Side-chain substitutions in a minibinder against RimM

The target was ribosome maturation factor RimM.

Target sequence: MAEVLVGRIGRPHGIRGEVTVEVRTDDPQARFAAGSVLFTDPAAAGPLRVEGSRMSGQIRLVAFAGVSDRDGAEALRGLRLLVDTDDLPQSQDPDEYYDHQLIGLTVRDRSGAVLGEITDVLHPPAAPVLQVGTEAGEVLVPFVAAIVPEVDVAGGFCVVDPPEGMFSPQADPDDAPDAADPG

Starting binder sequence: RVPRYLSRMSKEERREYIKKLLEEIKNGKGYEYFLKRARFYEKWIKKLDLSEEEKFYRLAALLEAFIELIKRR

In silico complex, binder last:
Amino acid sequence: MAEVLVGRIGRPHGIRGEVTVEVRTDDPQARFAAGSVLFTDPAAAGPLRVEGSRMSGQIRLVAFAGVSDRDGAEALRGLRLLVDTDDLPQSQDPDEYYDHQLIGLTVRDRSGAVLGEITDVLHPPAAPVLQVGTEAGEVLVPFVAAIVPEVDVAGGFCVVDPPEGMFSPQADPDDAPDAADPG
Amino acid sequence: RVPRYLSRMSKEERREYIKKLLEEIKNGKGYEYFLKRARFYEKWIKKLDLSEEEKFYRLAALLEAFIELIKRR
Repeated sequence: MAEVLVGRIGRPHGIRGEVTVEVRTDDPQARFAAGSVLFTDPAAAGPLRVEGSRMSGQIRLVAFAGVSDRDGAEALRGLRLLVDTDDLPQSQDPDEYYDHQLIGLTVRDRSGAVLGEITDVLHPPAAPVLQVGTEAGEVLVPFVAAIVPEVDVAGGFCVVDPPEGMFSPQADPDDAPDAADPG
Repeated sequence: RVPRYLSRMSKEERREYIKKLLEEIKNGKGYEYFLKRARFYEKWIKKLDLSEEEKFYRLAALLEAFIELIKRR
């Protein structure tokens, strides 16, 4: 059973048992949702059940079941919060594919239009990056679900949902309009 | 998994790291093409529904990949 660090409890906030949490996860809204059960280090201090979480400016505040005053919140200071990896949602995980499975896949947009073909997979320290050969040259695509929502190795293709201009190497990002109204 | 030296960066250190990677791209042959792509990706990643930390990792990875491609020339 593997556990992943998702945060560290900081100081009490207010008098009703909320604590600050130093966030160590890329999905804090899901990890600190009400009802979540978080393990602790040291393990004897937990598990803790989240009753609520909110942002106050840039600070994540969390309330835990049974912790309703400042003394209770202070007792939690310094605890490391962990989740069991078995409890994490399944997602498109780039580690689920060998490079040779990806190289050669046709890259399509959501409409089914062919954009190019994966020619290589690069492995910089922070995340994998797909190298896509197109008629206009090489395009780099970060291998993340927001950009590559579907991979079908058996079908020989993947689907990308790129922002405007990503597959237009002549596009000037300083001149490109924000076609979607970002609001 | 993200290396600890990246995951421990402050917001200011992340900004300086990206700036360093962009400067390294400037020193490579063909840098104008890569810098144009880098600025485009920076704007694009900013719009993604990802945490600020995850956006940094994706941009850093992309810039590091550009540097690798420049070195192969």

Nothing was measured in the laboratory; every structure and outcome was a computed prediction.

The first step changed binder alanine 61 to methionine. In helix 4, the alanine lay against Pro124, Ala126 and Ala127 of a target loop. The modelled interface deteriorated sharply relative to the starting design. The variant could not be placed reliably on the target, possibly because a space suited to a methyl group had no room for a long side chain.

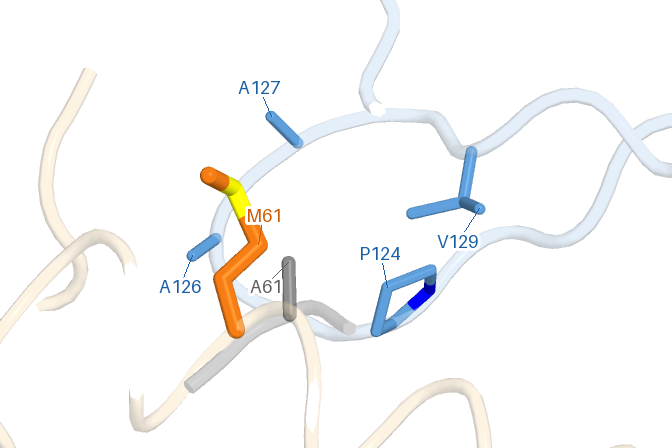
Alanine 61 to methionine beside target Pro124, Ala126 and Ala127, with the old side chain gray, the new one orange and target residues blue. Each close-up shows one of several predicted models, with close polar atoms joined by dashes; the text follows the consensus of the predictions, so the two can differ.

The next step changed lysine 43 to histidine in binder helix 3. The lysine rested on target Pro173, hydrogen-bonded to its backbone and formed a salt bridge with Asp174. This variant came out far ahead in the prediction and became the current lead. His43 only grazed target Asp178, but binder Trp44 gained a hydrogen bond to the backbone of target Glu164 and contact with Gly165. Binder Tyr33 and Phe40 lost some contacts. Loosening the hold near the target's C-terminus may have let the tryptophan settle more favorably.

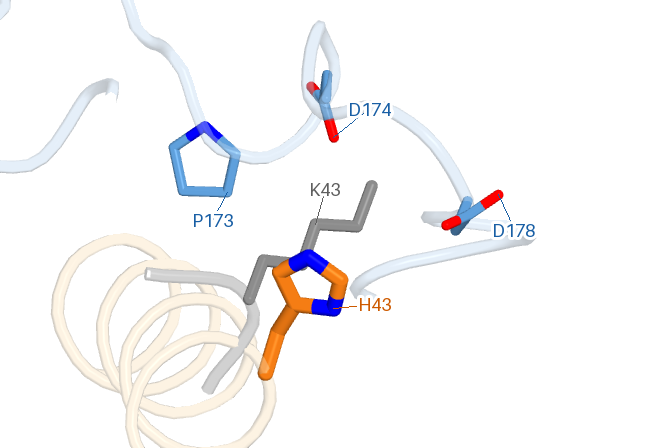
Lysine 43 to histidine, with target Pro173, Asp174 and Asp178.

In a binder loop, leucine 48, which touched target Ile147, was changed to phenylalanine. The result ranked far lower than the current lead. The ring kept Ile147 and also reached target Pro163, but binder Tyr41 no longer rested against target Leu140. The extra bulk may have bought one contact at the expense of a more useful one.

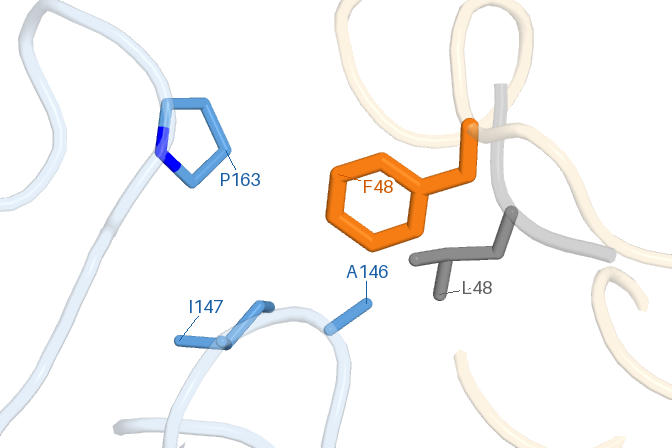
Leucine 48 to phenylalanine, with target Ala146, Ile147 and Pro163.

Arginine 58 to serine altered a helix 4 residue that lay against target Ala127 and Val144. The predicted effect was negative. Serine merely brushed target Pro142 and Val144, the binder shifted, and its Tyr41 lost both its hydrogen bond and its packing with target Leu140. The long arginine probably helped hold the binder in position.

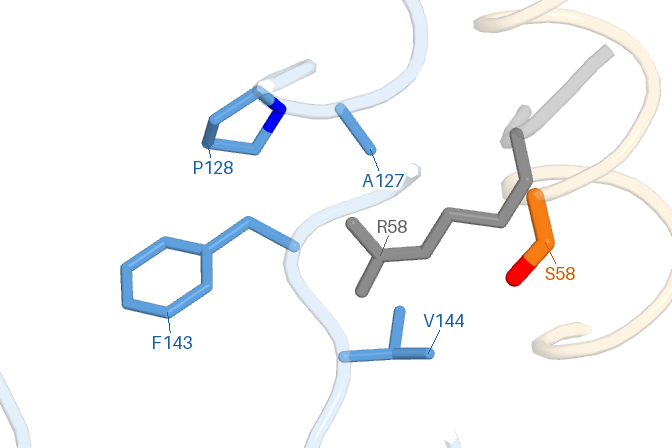
Arginine 58 to serine, with target Ala127, Phe143 and Val144.

Serine 51, a binder loop residue with no persistent target contact, was then changed to aspartate. The variant came out behind in the prediction. Aspartate found no lasting partner either, so the contacts did not explain the result.

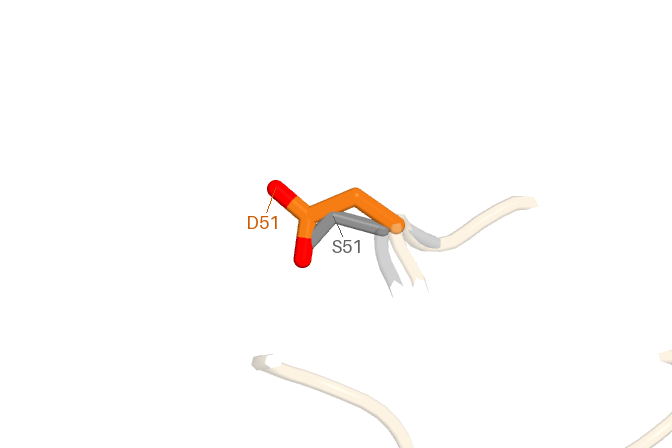
Serine 51 to aspartate, with the earlier binder overlaid on the new pose and no target residue near enough to show.

Lysine 55 to arginine concerned a helix 4 position that also lacked a regular partner on the target. The substitution was predicted to be severely damaging. Arginine made no stable contact, yet the binder moved and its Tyr41 lost its packing against target Leu140. The cause of the movement was unclear, but conserving the charge had not been enough.

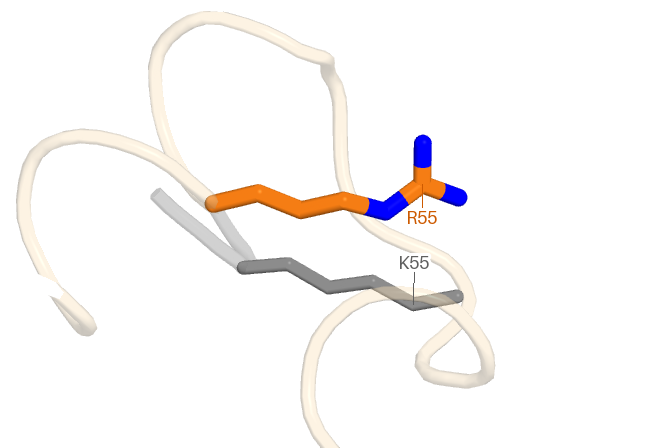
Lysine 55 to arginine, with no target residue close enough to draw.

Also in helix 4, alanine 60, which lightly touched target Ala126, was changed to leucine. The modelled interface deteriorated. Leucine made no sustained contact, and the binder took up a different position. Its Leu50 reached target Val144, but its Pro3 left target Pro125 and its Tyr41 lost both interactions with target Leu140. The larger side chain may have fitted poorly with the previous arrangement.

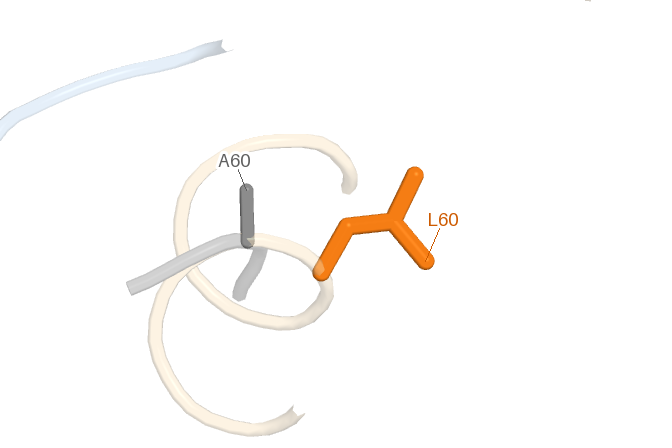
Alanine 60 to leucine, with the earlier binder overlaid on the new pose and no target residue within range.

The following step changed tryptophan 44 to leucine in helix 3. The indole lay across target Pro163, Gly165 and Met166 and hydrogen-bonded to the Glu164 backbone. The variant ranked lower than the current lead. Leucine retained only Pro163 and Met166, while binder Phe40 took up contact with Gly165. This target loop appeared to prefer a broad ring with a hydrogen-bond donor, neither of which leucine offered.

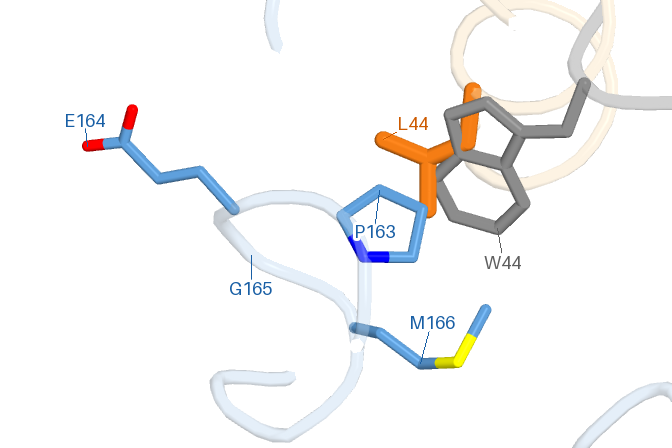
Tryptophan 44 to leucine, with target Pro163, Glu164, Gly165 and Met166.

One helical turn away, binder tyrosine 41 was changed to methionine. The tyrosine hydrogen-bonded to the backbone of target Leu140 and nestled against Leu140 and Met166. The substitution was predicted to be damaging. Methionine touched target Pro142 and Met166 but gave up Leu140. Binder Tyr33 and Phe40 gained contacts, whereas Trp44 lost its hydrogen bond and part of its packing. A flexible nonpolar chain apparently could not replace the tyrosine's anchorage.

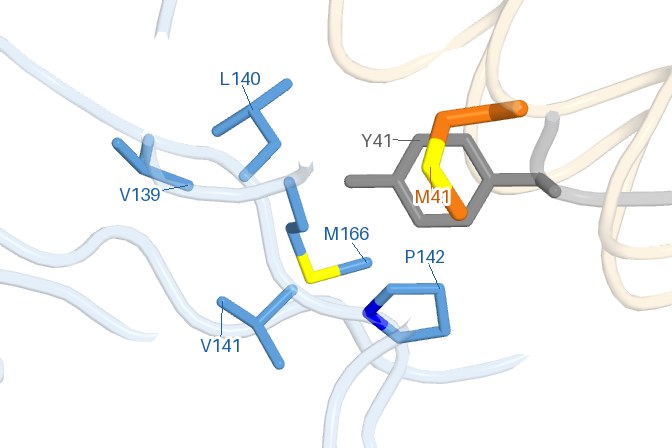
Tyrosine 41 to methionine, with target Leu140, Pro142 and Met166.

Tyrosine 41 to phenylalanine removed only the hydroxyl, the group that bonded to the target's Leu140 backbone. This variant came out behind the current lead in the prediction. The ring now lay against target Pro142, Ile147 and Met166, and binder Trp44 again lost its hydrogen bond. The hydroxyl therefore seemed to fix the ring against the target strand, and perhaps indirectly to position the tryptophan.

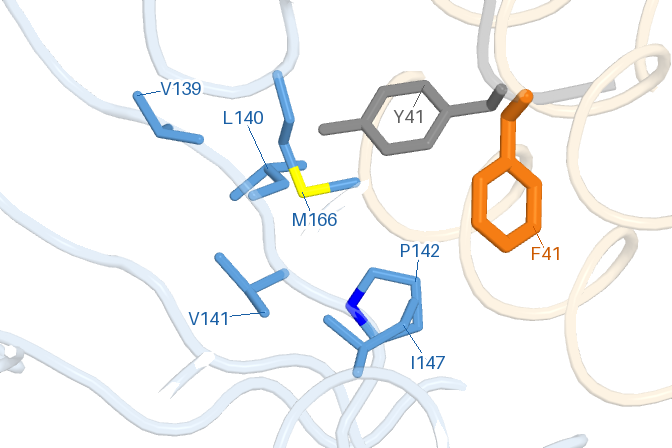
Tyrosine 41 to phenylalanine, with target Leu140, Pro142, Ile147 and Met166.

In binder helix 1, tyrosine 5, which just reached target Pro125, was changed to tryptophan. The predicted effect was strongly negative. The larger ring made fuller contact with Pro125, but binder Leu48 parted from target Ile147. A closer fit at one edge may have disturbed another, although these small changes hardly accounted for the size of the effect.

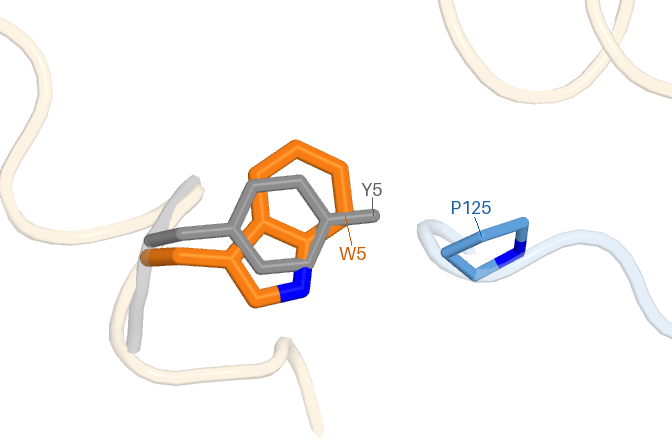
Tyrosine 5 to tryptophan beside target Pro125, with the earlier binder overlaid on the new pose.

Arginine 1 to tyrosine replaced the binder's N-terminal residue, which formed a salt bridge with target Asp93. The design ranked much lower. Tyrosine lay against target Val4 and Thr85 instead, while binder Trp44 lost its hydrogen bond and binder Leu62 lost contact with target Leu140. The new peripheral packing presumably did not make up for the charge pair and these central interactions.

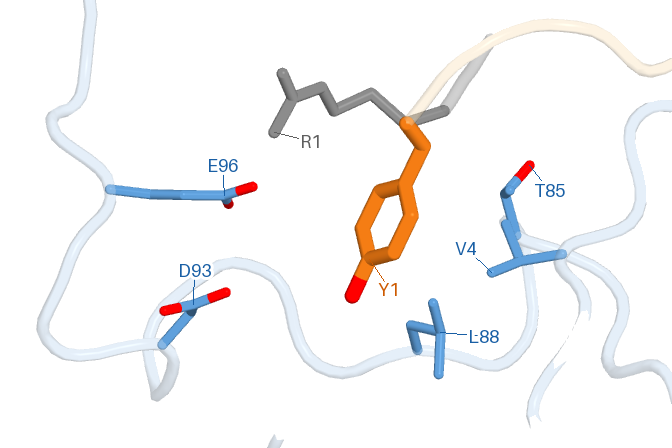
Arginine 1 to tyrosine near target Val4, Thr85 and Asp93, with the earlier binder overlaid on the new pose.

Leucine 69, in helix 4 and in contact with target Leu140, was next changed to valine. The modelled interface deteriorated greatly. Valine still touched Leu140, and binder Arg37 gained a hydrogen bond to the backbone of target Gly165. However, binder Trp44 lost its hydrogen bond, and binder Leu48 and Leu62 separated from target Ile147 and Val129, respectively. The shorter, beta-branched residue, less suited to a helix, may have altered packing well beyond its own site.

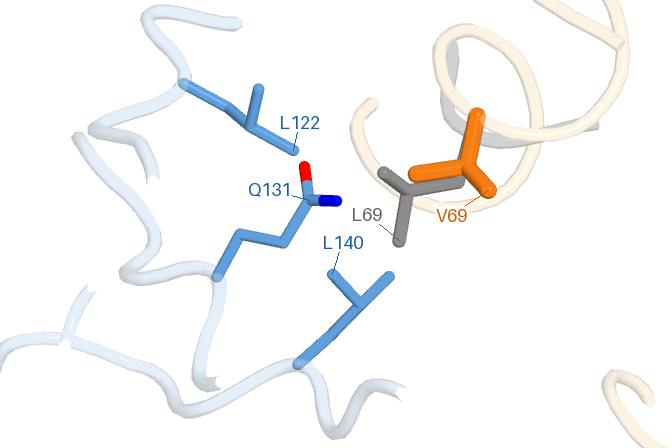
Leucine 69 to valine near target Leu122, Gln131 and Leu140, with the earlier binder overlaid on the new pose.

Alanine 61 to lysine returned to the binder methyl group lying against target Pro124, Ala126 and Ala127. The variant came out far behind in the prediction. As with methionine, no dependable arrangement of the complex emerged. That a charged and a nonpolar side chain fared alike suggested that size was the difficulty.

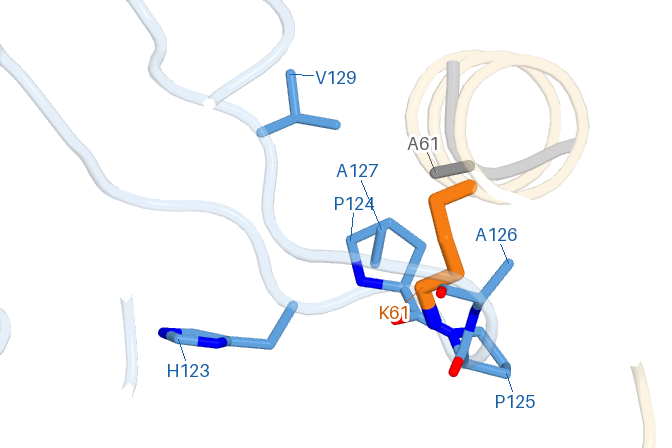
Alanine 61 to lysine near target Pro124, Ala126 and Ala127, with the variant overlaid on the earlier design's pose.

In helix 3, phenylalanine 40, which rested on target Pro173 and Ala176, was changed to glutamate. The modelled interface improved, and this design, still carrying His43, became the current lead. Glutamate had no consistent target contact, and binder Lys36 also let go of Pro173. No new interaction explained the gain, although it fitted the idea that holding this part of the target's tail was unhelpful.

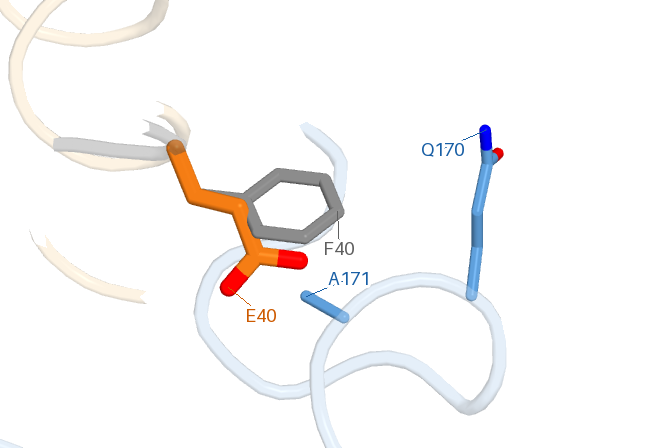
Phenylalanine 40 to glutamate near target Gln170 and Ala171, with the earlier binder overlaid on the new pose.

In this new lead, tyrosine 41 was changed to glutamine. The tyrosine still touched target Leu140 and Met166 and bonded to the Leu140 backbone. The substitution was predicted to be highly damaging. Glutamine only skimmed target Leu140, Pro142 and Met166, the binder shifted, and its Trp44 lost the bond to target Glu164. Together with methionine and phenylalanine, this suggested that the site needed both a ring and a well-placed polar group.

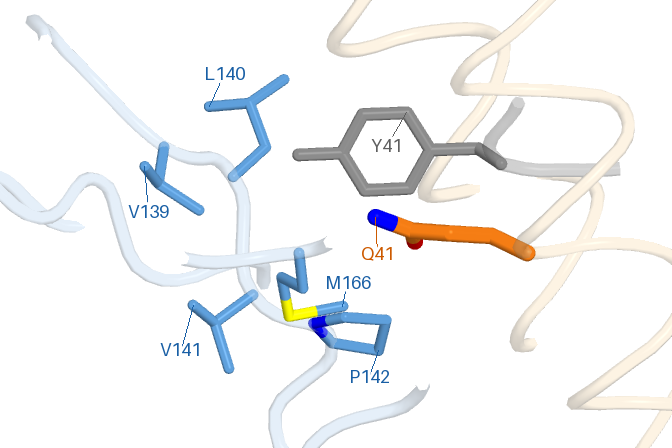
Tyrosine 41 to glutamine, with target Leu140, Pro142 and Met166.

Serine 51 to aspartate was then tried with Glu40 present, the loop serine still having no lasting target contact. The prediction was essentially unchanged, and the current lead was kept. Aspartate again had no regular partner, though binder Tyr33 gained contact with target Pro173. The earlier penalty for this substitution may thus have depended on the surrounding sequence.

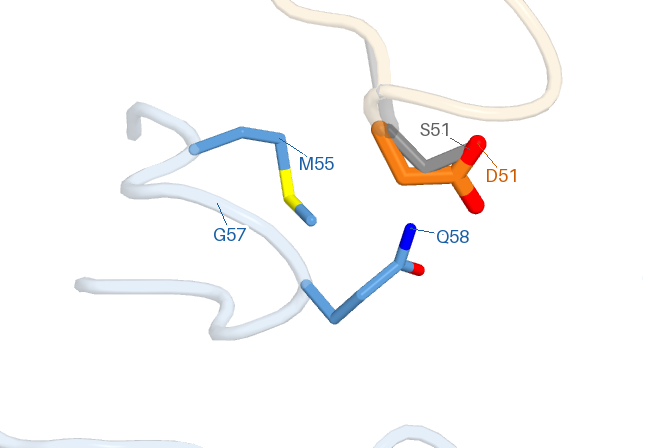
Serine 51 to aspartate near target Met55, Gly57 and Gln58, with the earlier binder overlaid on the new pose.

Arginine 58 to isoleucine replaced a helix 4 residue that now hydrogen-bonded to the backbone of target Phe143 as well as touching Ala127 and Val144. The variant ranked far lower. Isoleucine lay against target Pro142 and Val144, and the binder moved. Despite new contacts elsewhere, its Pro3 and Leu6 left target Pro125, and its Tyr41 lost the bond to target Leu140. Like serine, isoleucine probably lacked the reach and polar tip to hold the binder in place.

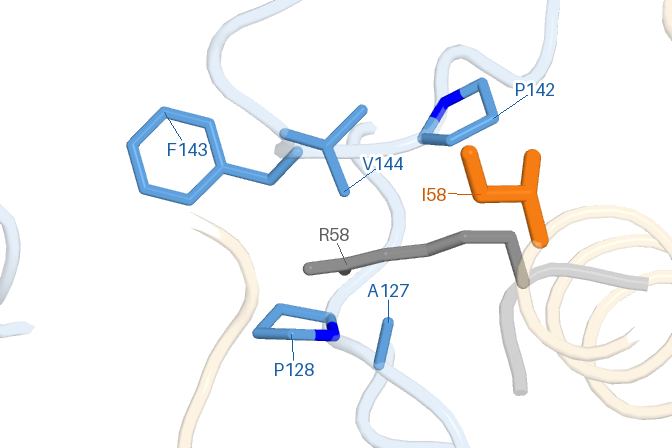
Arginine 58 to isoleucine, with target Ala127, Pro142, Phe143 and Val144.

The best design overall carried lysine 43 to histidine and phenylalanine 40 to glutamate. It ranked far higher than the starting design, and its interface was predicted with confidence.

Final binder sequence: RVPRYLSRMSKEERREYIKKLLEEIKNGKGYEYFLKRAREYEHWIKKLDLSEEEKFYRLAALLEAFIELIKRR

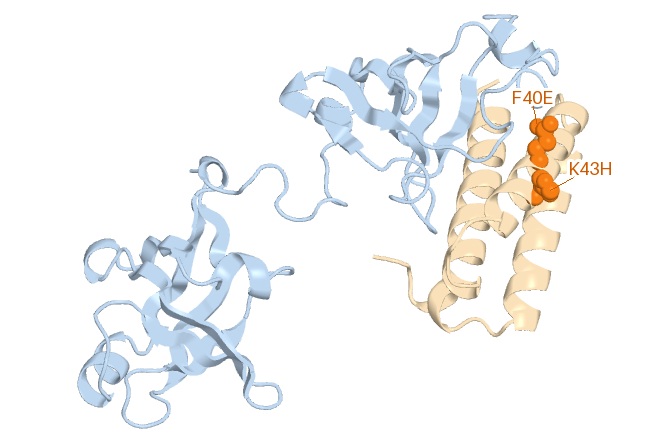
The whole final complex, with the target pale blue, the binder pale orange and the substituted side chains, Glu40 and His43, as orange spheres.

The predictions favored a binder that combined nonpolar packing with hydrogen bonds to the target's backbone. On the binder, this meant tyrosine at 41 for target Leu140, tryptophan at 44 for the target loop from Pro163 to Met166, and arginine at 58 for target Ala127, Phe143 and Val144. Binder Leu62, Phe66 and Leu69 covered target Leu140, and binder Leu48 met target Ile147, with leucine preferred to valine at 69 and to phenylalanine at 48. The target loop from Pro124 to Ala127 was best met by a small alanine at binder position 61, supported by Pro3, Leu6 and Glu64. Toward the target's tail, histidine at 43 and glutamate at 40 were favored although both gave up contacts.

The predictions disfavored added bulk at binder positions 5, 48, 60 and 61, tyrosine in place of Arg1, and even arginine in place of Lys55. Many of the lower-ranked variants disturbed binder Tyr41 or Trp44 from a distance, so an added contact was a poor guide to predicted benefit when it came at the expense of those anchors.